# Side-chain swaps in a minibinder for NADPH-dependent 7-cyano-7-deazaguanine reductase

Our target was NADPH-dependent 7-cyano-7-deazaguanine reductase.

Target sequence: MKKDLLELFDNSFPDRDYTIEIVNAEFTSVCPKTGLPDFGTITIRYVPDKSCIELKSLKYYFLEFRNAGIFYENITNRILDDLVTLLQPRSLSVITEWRARGGITETVSVNYSQTL

Starting binder sequence: SARARRNKIILAELEEEMKAQLAALAEEEPELYEEYKRIWEESLENDRRFLEEDGAQADREEAEERRFGGGRHHQ

Backbone model:
């Protein structure tokens, strides 16, 4: 599974909340209906609990989507699910912004907050 | 190294995908072809640098292991 590529390291400051923002402006996948390329920017913001994402592994994780025929909404939710499952963060959001096609753009946003 | 070999495969796949997708774009949406070609080529070049540097790092790590593998050497 793509999430098997993800690696973590220990959060050295677990006694305070701080936000990590990661931006990949070069995300690529394939439209499942047309086979044409989709280009996007992925923004991940999270508050770590015990672990943080190792960025090199995250790059490899994103590259696994490059030829995936998957809708924008499903990409965004899959990334959230994979990251939440692995990180168990206090909070996490995934925002994807997709390049215009025929004058239409799409932004997808999904959020997770750790609850009781 | 295994990581360098895997990265060469990934890069070859990215290049083939770019070619196929640009060819389809030229047929289906020719007005967008030049803009998307530029964006895709730039993205591919960034991916190439990442994959090649990480592969080179893995090769350096393997070379260090061969010089010192199986035991510690004193100079």
């Amino acid at each position: 599974m793509k999430k098997d590529l993800l690696e973590l390291f220990d959060n050295s400051f677990p006694d305070r909340d701080y936000t990590i923002e990661i931006v990949n402006a070069e995300f690529t996948s394939v439209c499942p209906k047309t086979g044409l390329p989709d280009f996007g920017t992925i923004t991940i913001r999270y508050v770590p609990d015990k672990s943080c994402i190792e960025l090199k592994s995250l790059k490899y994780y994103f590259l696994e989507f490059r030829n995936a025929g998957i809708f924008y909404e499903n990409i965004t939710n899959r990334i959230l699910d994979d990251l939440v499952t692995l990180l168990q963060p206090r909070s996490l959001s995934v925002i994807t912004e997709w390049r215009a096609r025929g004058g239409i753009t799409e932004t997808v946003s999904v959020n997770y907050s750790q609850t009781l | 190294s295994a990581r360098a070999r895997r990265n060469k495969i990934i890069l070859a796949e990215l290049e083939e995908e770019m070619k196929a997708q640009l060819a389809a774009l030229a047929e289906e949406e020719p007005e967008l072809y030049e803009e998307y070609k530029r964006i895709w080529e730039e993205s591919l070049e960034n991916d190439r640098r990442f994959l090649e540097e990480d592969g080179a790092q893995a090769d350096r790590e393997e070379a260090e292991e061969r010089r010192f593998g199986g035991g510690r050497h004193h100079q």

Every structure here came from a model, and every effect on binding was predicted from those structures rather than measured.

## E13R/E35D/F50Y

The modeled complex suggested that E13R/E35D/F50Y loosened binding relative to the starting design, our first reference. In that design, binder Glu13 and Glu35 formed salt bridges with target Arg66 and Arg99, while binder Phe50 lay against target Lys56, Lys59 and Tyr60. The variant could not be placed reliably, so repulsion between its Arg13 and target Arg66 was only one possible cause.

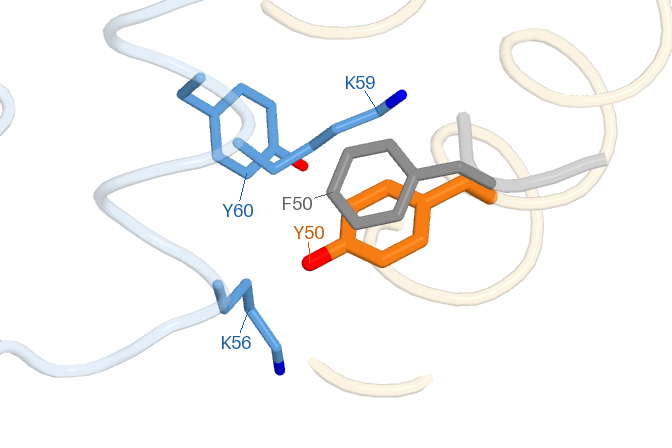
F50Y, with the old side chain in gray, the new one in orange, and target Lys56, Lys59 and Tyr60 in blue. Throughout, dashed lines are the polar contacts of just the one model drawn; a bond that most other predictions lack is treated as absent in the text.

## E35Y/S43T/D47W

We compared E35Y/S43T/D47W with the reference, and its predicted binding was judged worse. Binder Glu35 and Asp47 had paired with target Arg99 and Lys59, whereas binder Ser43 only grazed target Glu26. Trading both acids for aromatic rings plausibly cost those salt bridges, but no dependable arrangement emerged to show the new contacts.

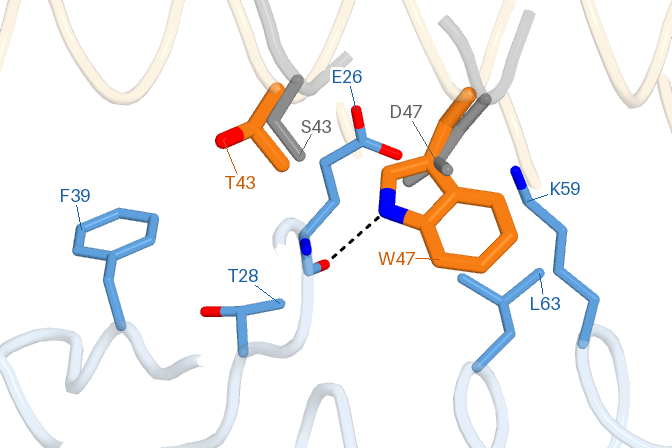
D47W and S43T beside target Glu26, Thr28, Phe39, Lys59 and Leu63.

## F50D

Once F50D was introduced, the design became a weaker predicted binder. You might expect an aspartate to suit target Lys56 and Lys59, but lysines also have long hydrocarbon stems. Although the variant's placement was uncertain, the likely loss was the ring's broad contact with those lysines and target Tyr60.

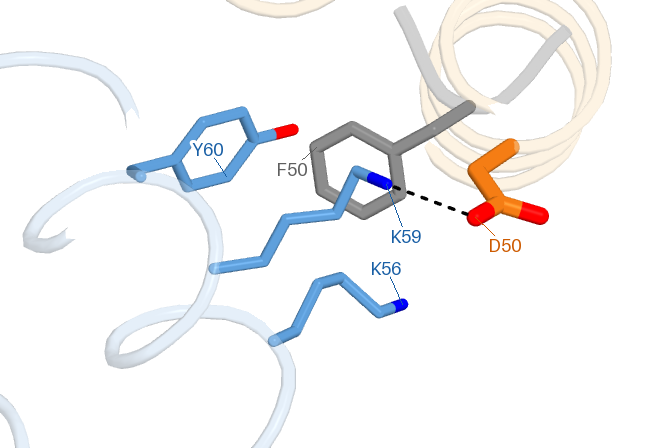
F50D facing target Lys56, Lys59 and Tyr60.

## S43I

In silico, S43I was expected to raise affinity greatly. Where serine had scarcely reached target Glu26, isoleucine settled against Glu26, Thr28 and Phe39, suggesting that it filled an underused space. Binder Ile10 also gained contact with target Arg66, and binder Phe50 with target Leu63, although binder Glu42 came near the like charge of target Glu26. This variant became the reference.

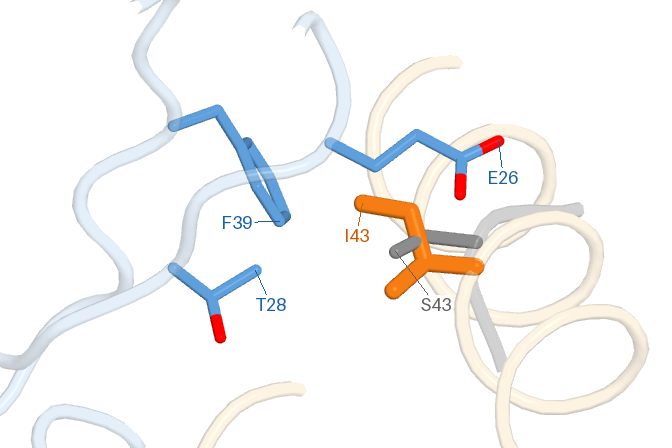
S43I with target Glu26, Thr28 and Phe39.

## L25V/I43Y

Against the target, L25V/I43Y was predicted to perform better than the reference. Binder Tyr43 kept the isoleucine's three partners and added a hydrogen bond to the backbone of target Ala25. Binder Val25 touched target Leu36 as well as Pro37, and binder Glu17 gained a salt bridge to target Arg66, while some packing elsewhere disappeared. Either swap could have helped, and both were carried forward.

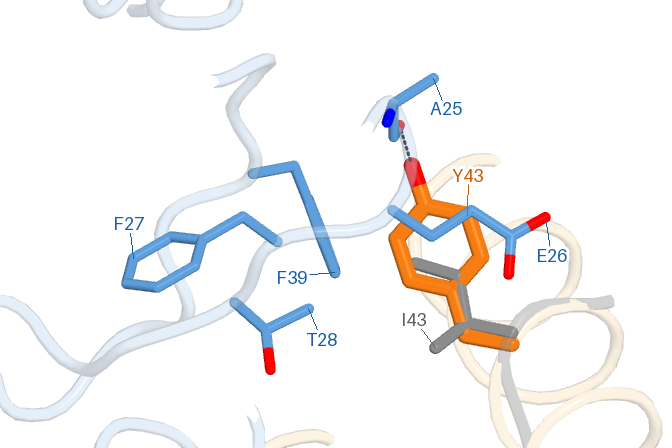
I43Y among target Ala25, Glu26, Phe27, Thr28 and Phe39.

## I39E/Q57Y

Owing to I39E/Q57Y, the modeled complex weakened sharply. Binder Ile39 had rested on target Phe39 and Arg99; glutamate still met the ring and formed a salt bridge with the arginine. Binder position 57 went from no lasting contact to brushing target Lys56. Perhaps burying a charge beside a ring cost more than the bridge repaid, though the swaps were not separated.

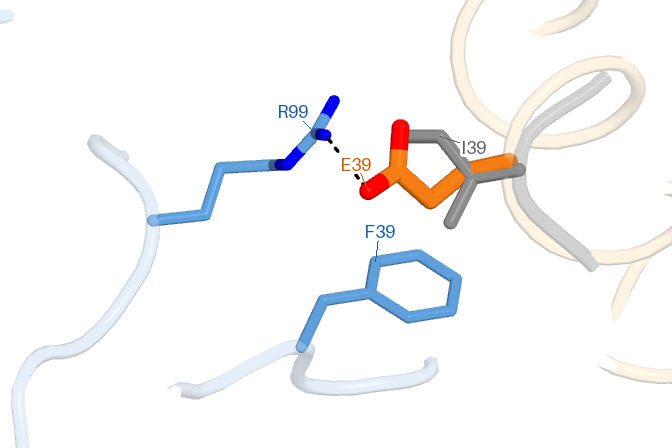
I39E next to target Phe39 and Arg99.

## E35V/H74Y

The model suggested that E35V/H74Y loosened binding compared with the reference. Valine gave up binder Glu35's salt bridge and hardly reached target Arg99. Binder position 74, in a loop, made no sustained contact before or after, so the missing charge pair seemed the likelier cause.

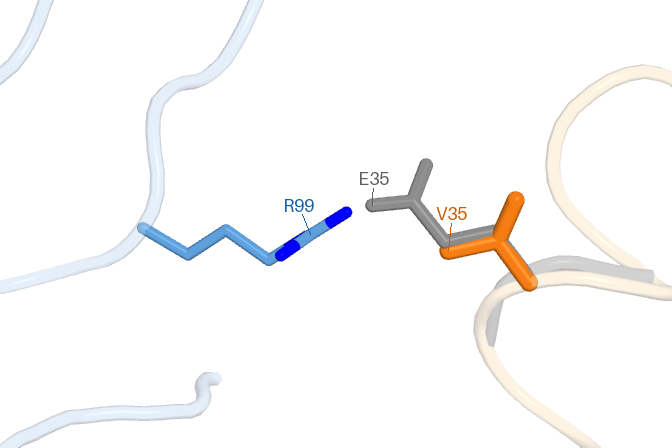
E35V near target Arg99.

## L51F

Set against the reference, L51F was judged far worse in predicted binding. The phenylalanine kept leucine's contact with target Tyr60 and also reached Leu63. However, binder Asn7 lost its packing against target Tyr60, and binder Gln21 lost both its contact with target Val30 and its hydrogen bond to target Asn67. The larger ring may have disturbed the fit elsewhere.

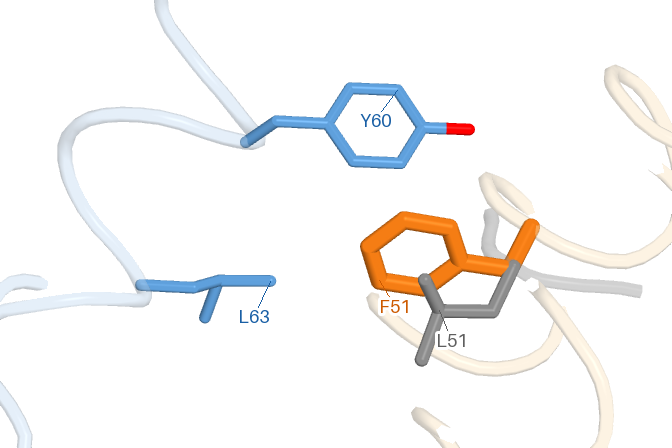
L51F beside target Tyr60 and Leu63.

## I10E/Q21L/Y36E

With I10E/Q21L/Y36E in place, the design became a much weaker predicted binder. Binder Ile10 had leaned on target Tyr60, and binder Tyr36 on target Pro37 and Phe39. Binder Gln21 had hydrogen-bonded to target Asn67 and the Arg66 backbone, which a leucine side chain cannot do. With acids also replacing both packing residues, any swap could have hurt, and the variant's geometry was too uncertain to say which.

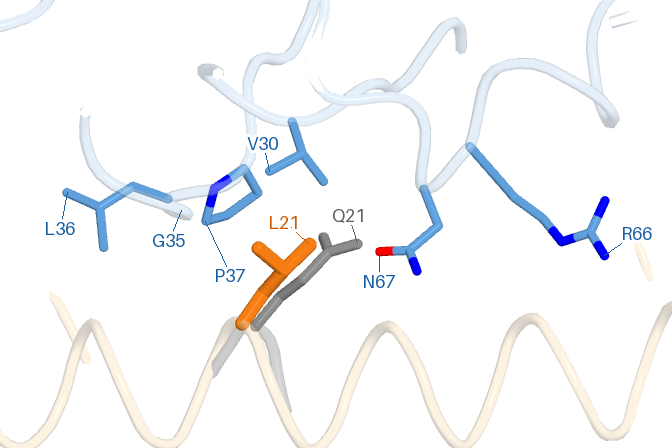
Q21L, laid onto the reference pose, with target Val30, Gly35, Leu36, Pro37, Arg66 and Asn67.

## E13V/L51F

By computation, E13V/L51F was expected to lower affinity. Binder Phe51 again met target Tyr60 and Leu63. Binder Val13 found no steady partner, and target Arg66 lost its salt bridges to binder positions 13 and 17. Since L51F had fared badly alone, we could not pin this decline on the missing bridges.

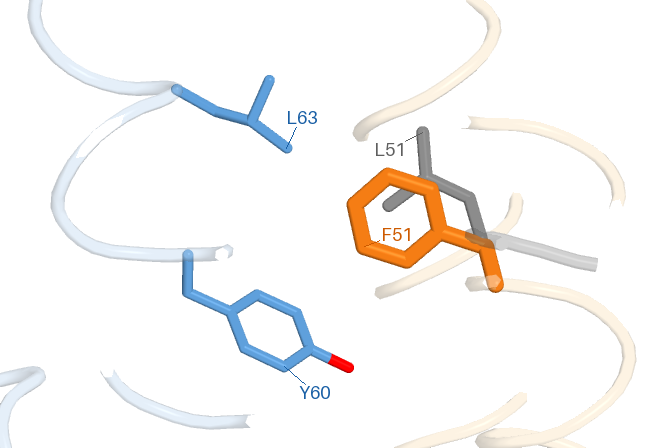
L51F with target Tyr60 and Leu63.

## I10W/Q75E

The I10W/Q75E variant performed far worse than the reference in the predictions. Binder Ile10 had sat against target Tyr60, while the binder's terminal Gln75 had no regular partner. That made the bulky tryptophan the natural suspect, but there was no trustworthy placement in which to check for crowding.

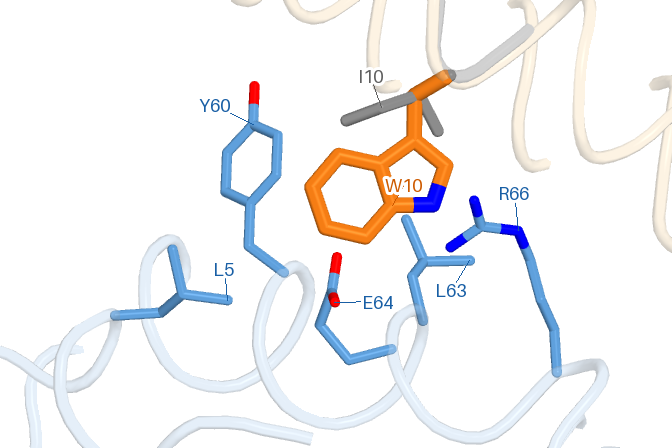
I10W, laid onto the reference pose, amid target Leu5, Tyr60, Leu63, Glu64 and Arg66.

## E28Q

Owing to E28Q, the complex was predicted to strengthen. At the end of the binder's first helix, glutamine preserved the contact with target Leu36 and added a hydrogen bond to the backbone of target Thr34. An amide can donate a hydrogen bond where a carboxylate cannot, although simply removing the charge may also have helped. This became the reference.

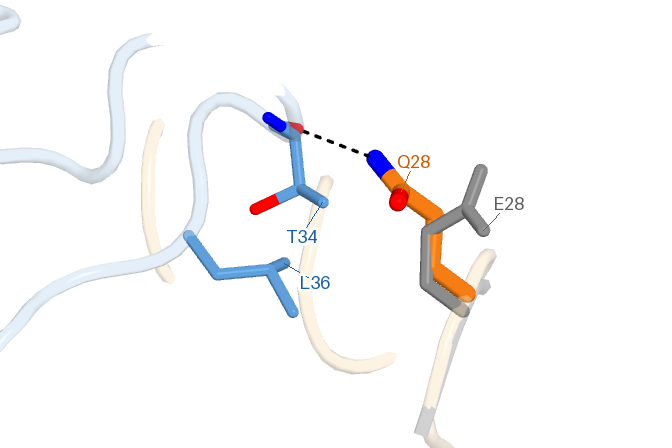
E28Q alongside target Thr34 and Leu36.

## E17I/Q28A/Y43I

The modeled complex suggested that E17I/Q28A/Y43I tightened binding. Notice what it gave up: binder positions 28 and 43 lost their hydrogen bonds to the target backbone, and positions 13 and 17 their salt bridges to target Arg66. Binder Ile17 still touched target Asn67, and binder Ala28 still touched target Leu36.

In exchange, binder Ile43 and Trp40 both reached target Arg66, Trp40 met target Thr28, and binder Asp47 met target Leu63. Closer packing may have outweighed the polar losses, though no single swap could claim the credit. All three entered the reference.

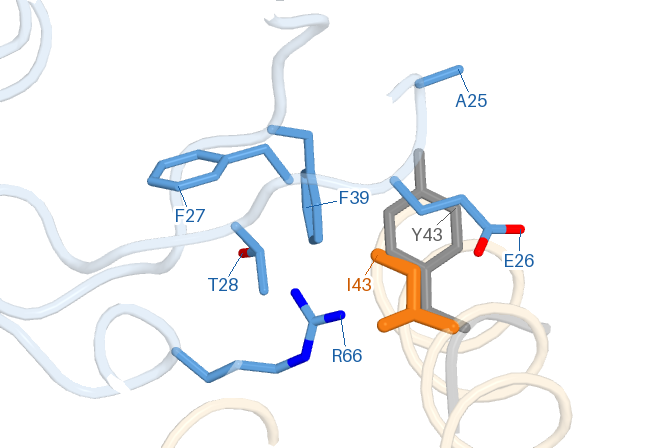
Y43I among target Ala25, Glu26, Phe27, Thr28, Phe39 and Arg66.

## D47A/F50V/D54N

When D47A/F50V/D54N was compared with the reference, its computed binding was judged far worse. Binder Asp47 had formed salt bridges with target Lys59 and Arg66, and binder Asp54 with target Lys56, with binder Phe50 between them. The variant found no convincing position on the target, plausibly because it shed both charges and the ring together.

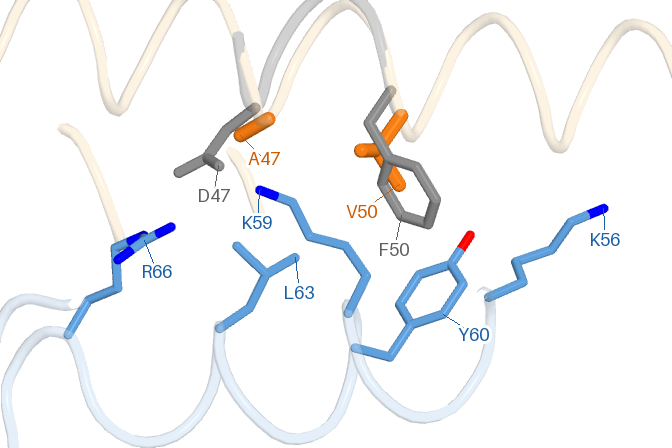
F50V and D47A, laid onto the reference pose, with target Lys56, Lys59, Tyr60, Leu63 and Arg66.

## Q21R/I39V/L51I

Once Q21R/I39V/L51I was introduced, the design was predicted to bind more weakly. Binder Arg21 exchanged glutamine's hydrogen bonds to target Arg66 and Asn67 for one to the backbone of target Gly35. Binder Val39 no longer reached target Arg99, and binder position 51 shifted from target Tyr60 to Leu63. New packing along the binder's first helix apparently did not compensate.

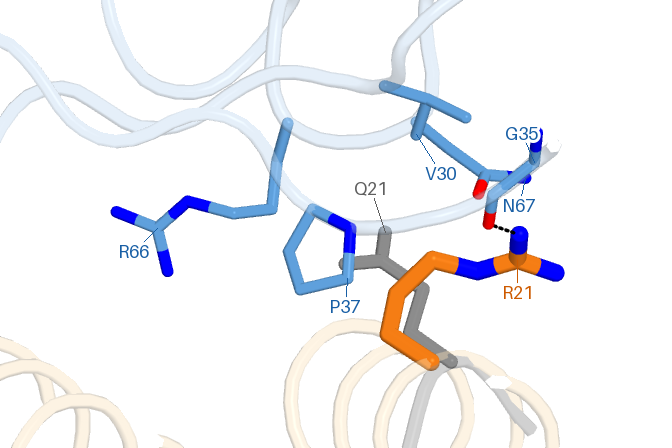
Q21R with target Val30, Gly35, Pro37, Arg66 and Asn67.

## I39P

In silico, I39P was expected to leave affinity about the same. Proline retained contact with target Phe39 but not Arg99, and binder Glu35 traded its salt bridge to that arginine for a backbone hydrogen bond. Proline usually strains a helix, and the contacts did not clearly explain its tolerance here. The reference kept Ile39.

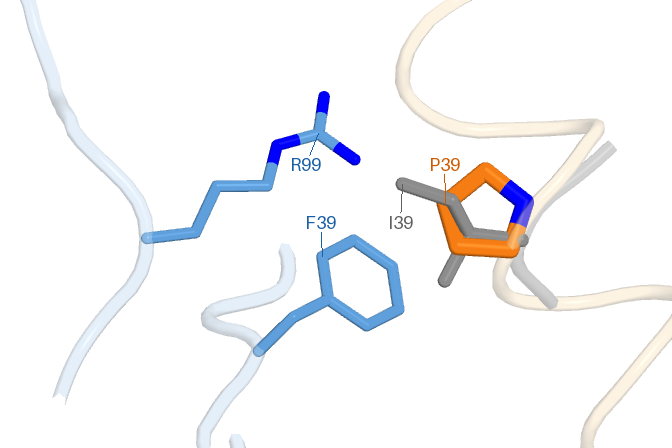
I39P beside target Phe39 and Arg99.

## E17I/L25V/E28A/S43I

The best design overall carried these four net swaps and was predicted to bind far better than the start.

Final binder sequence: SARARRNKIILAELEEIMKAQLAAVAEAEPELYEEYKRIWEEILENDRRFLEEDGAQADREEAEERRFGGGRHHQ

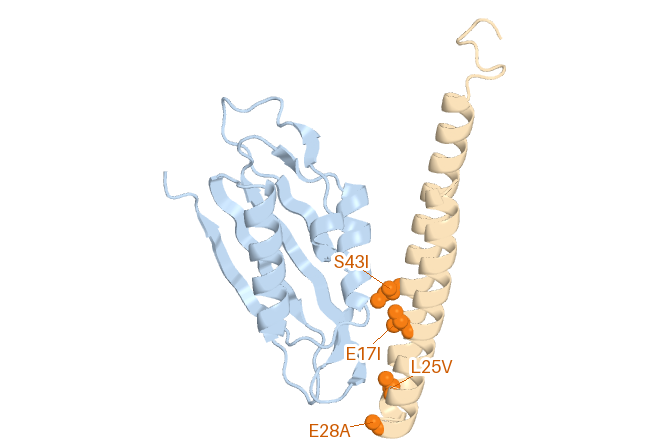
The whole final complex, with the target in pale blue, the binder in pale orange, and side chains that differ from the start as orange spheres.

So what did this target want? The predictions favored a largely nonpolar face on the binder's second helix, where Tyr36, Ile39, Trp40 and Ile43 together covered target Thr28, Pro37 and Phe39. The clearest single gain came from replacing the binder's small, polar Ser43 with isoleucine.

Farther along, they favored an aromatic ring at binder position 50 and leucine at 51, both against target Tyr60. They also favored keeping acids at binder positions 35, 47 and 54, opposite target Arg99, Lys59 and Lys56 respectively, although that evidence came from combined swaps. On the binder's first helix, the best model had hydrogen-bonding amides at 7 and 21, nonpolar side chains at 17 and 25, and an uncharged residue at 28.

As for what to avoid in the binder, the predictions went against aspartate at 50 and phenylalanine at 51 and, less certainly, against acids at 10, 36 and 39, tryptophan at 10, and replacing Gln21. An added local contact was no guarantee of tighter predicted binding, because the rest of the interface could shift with it.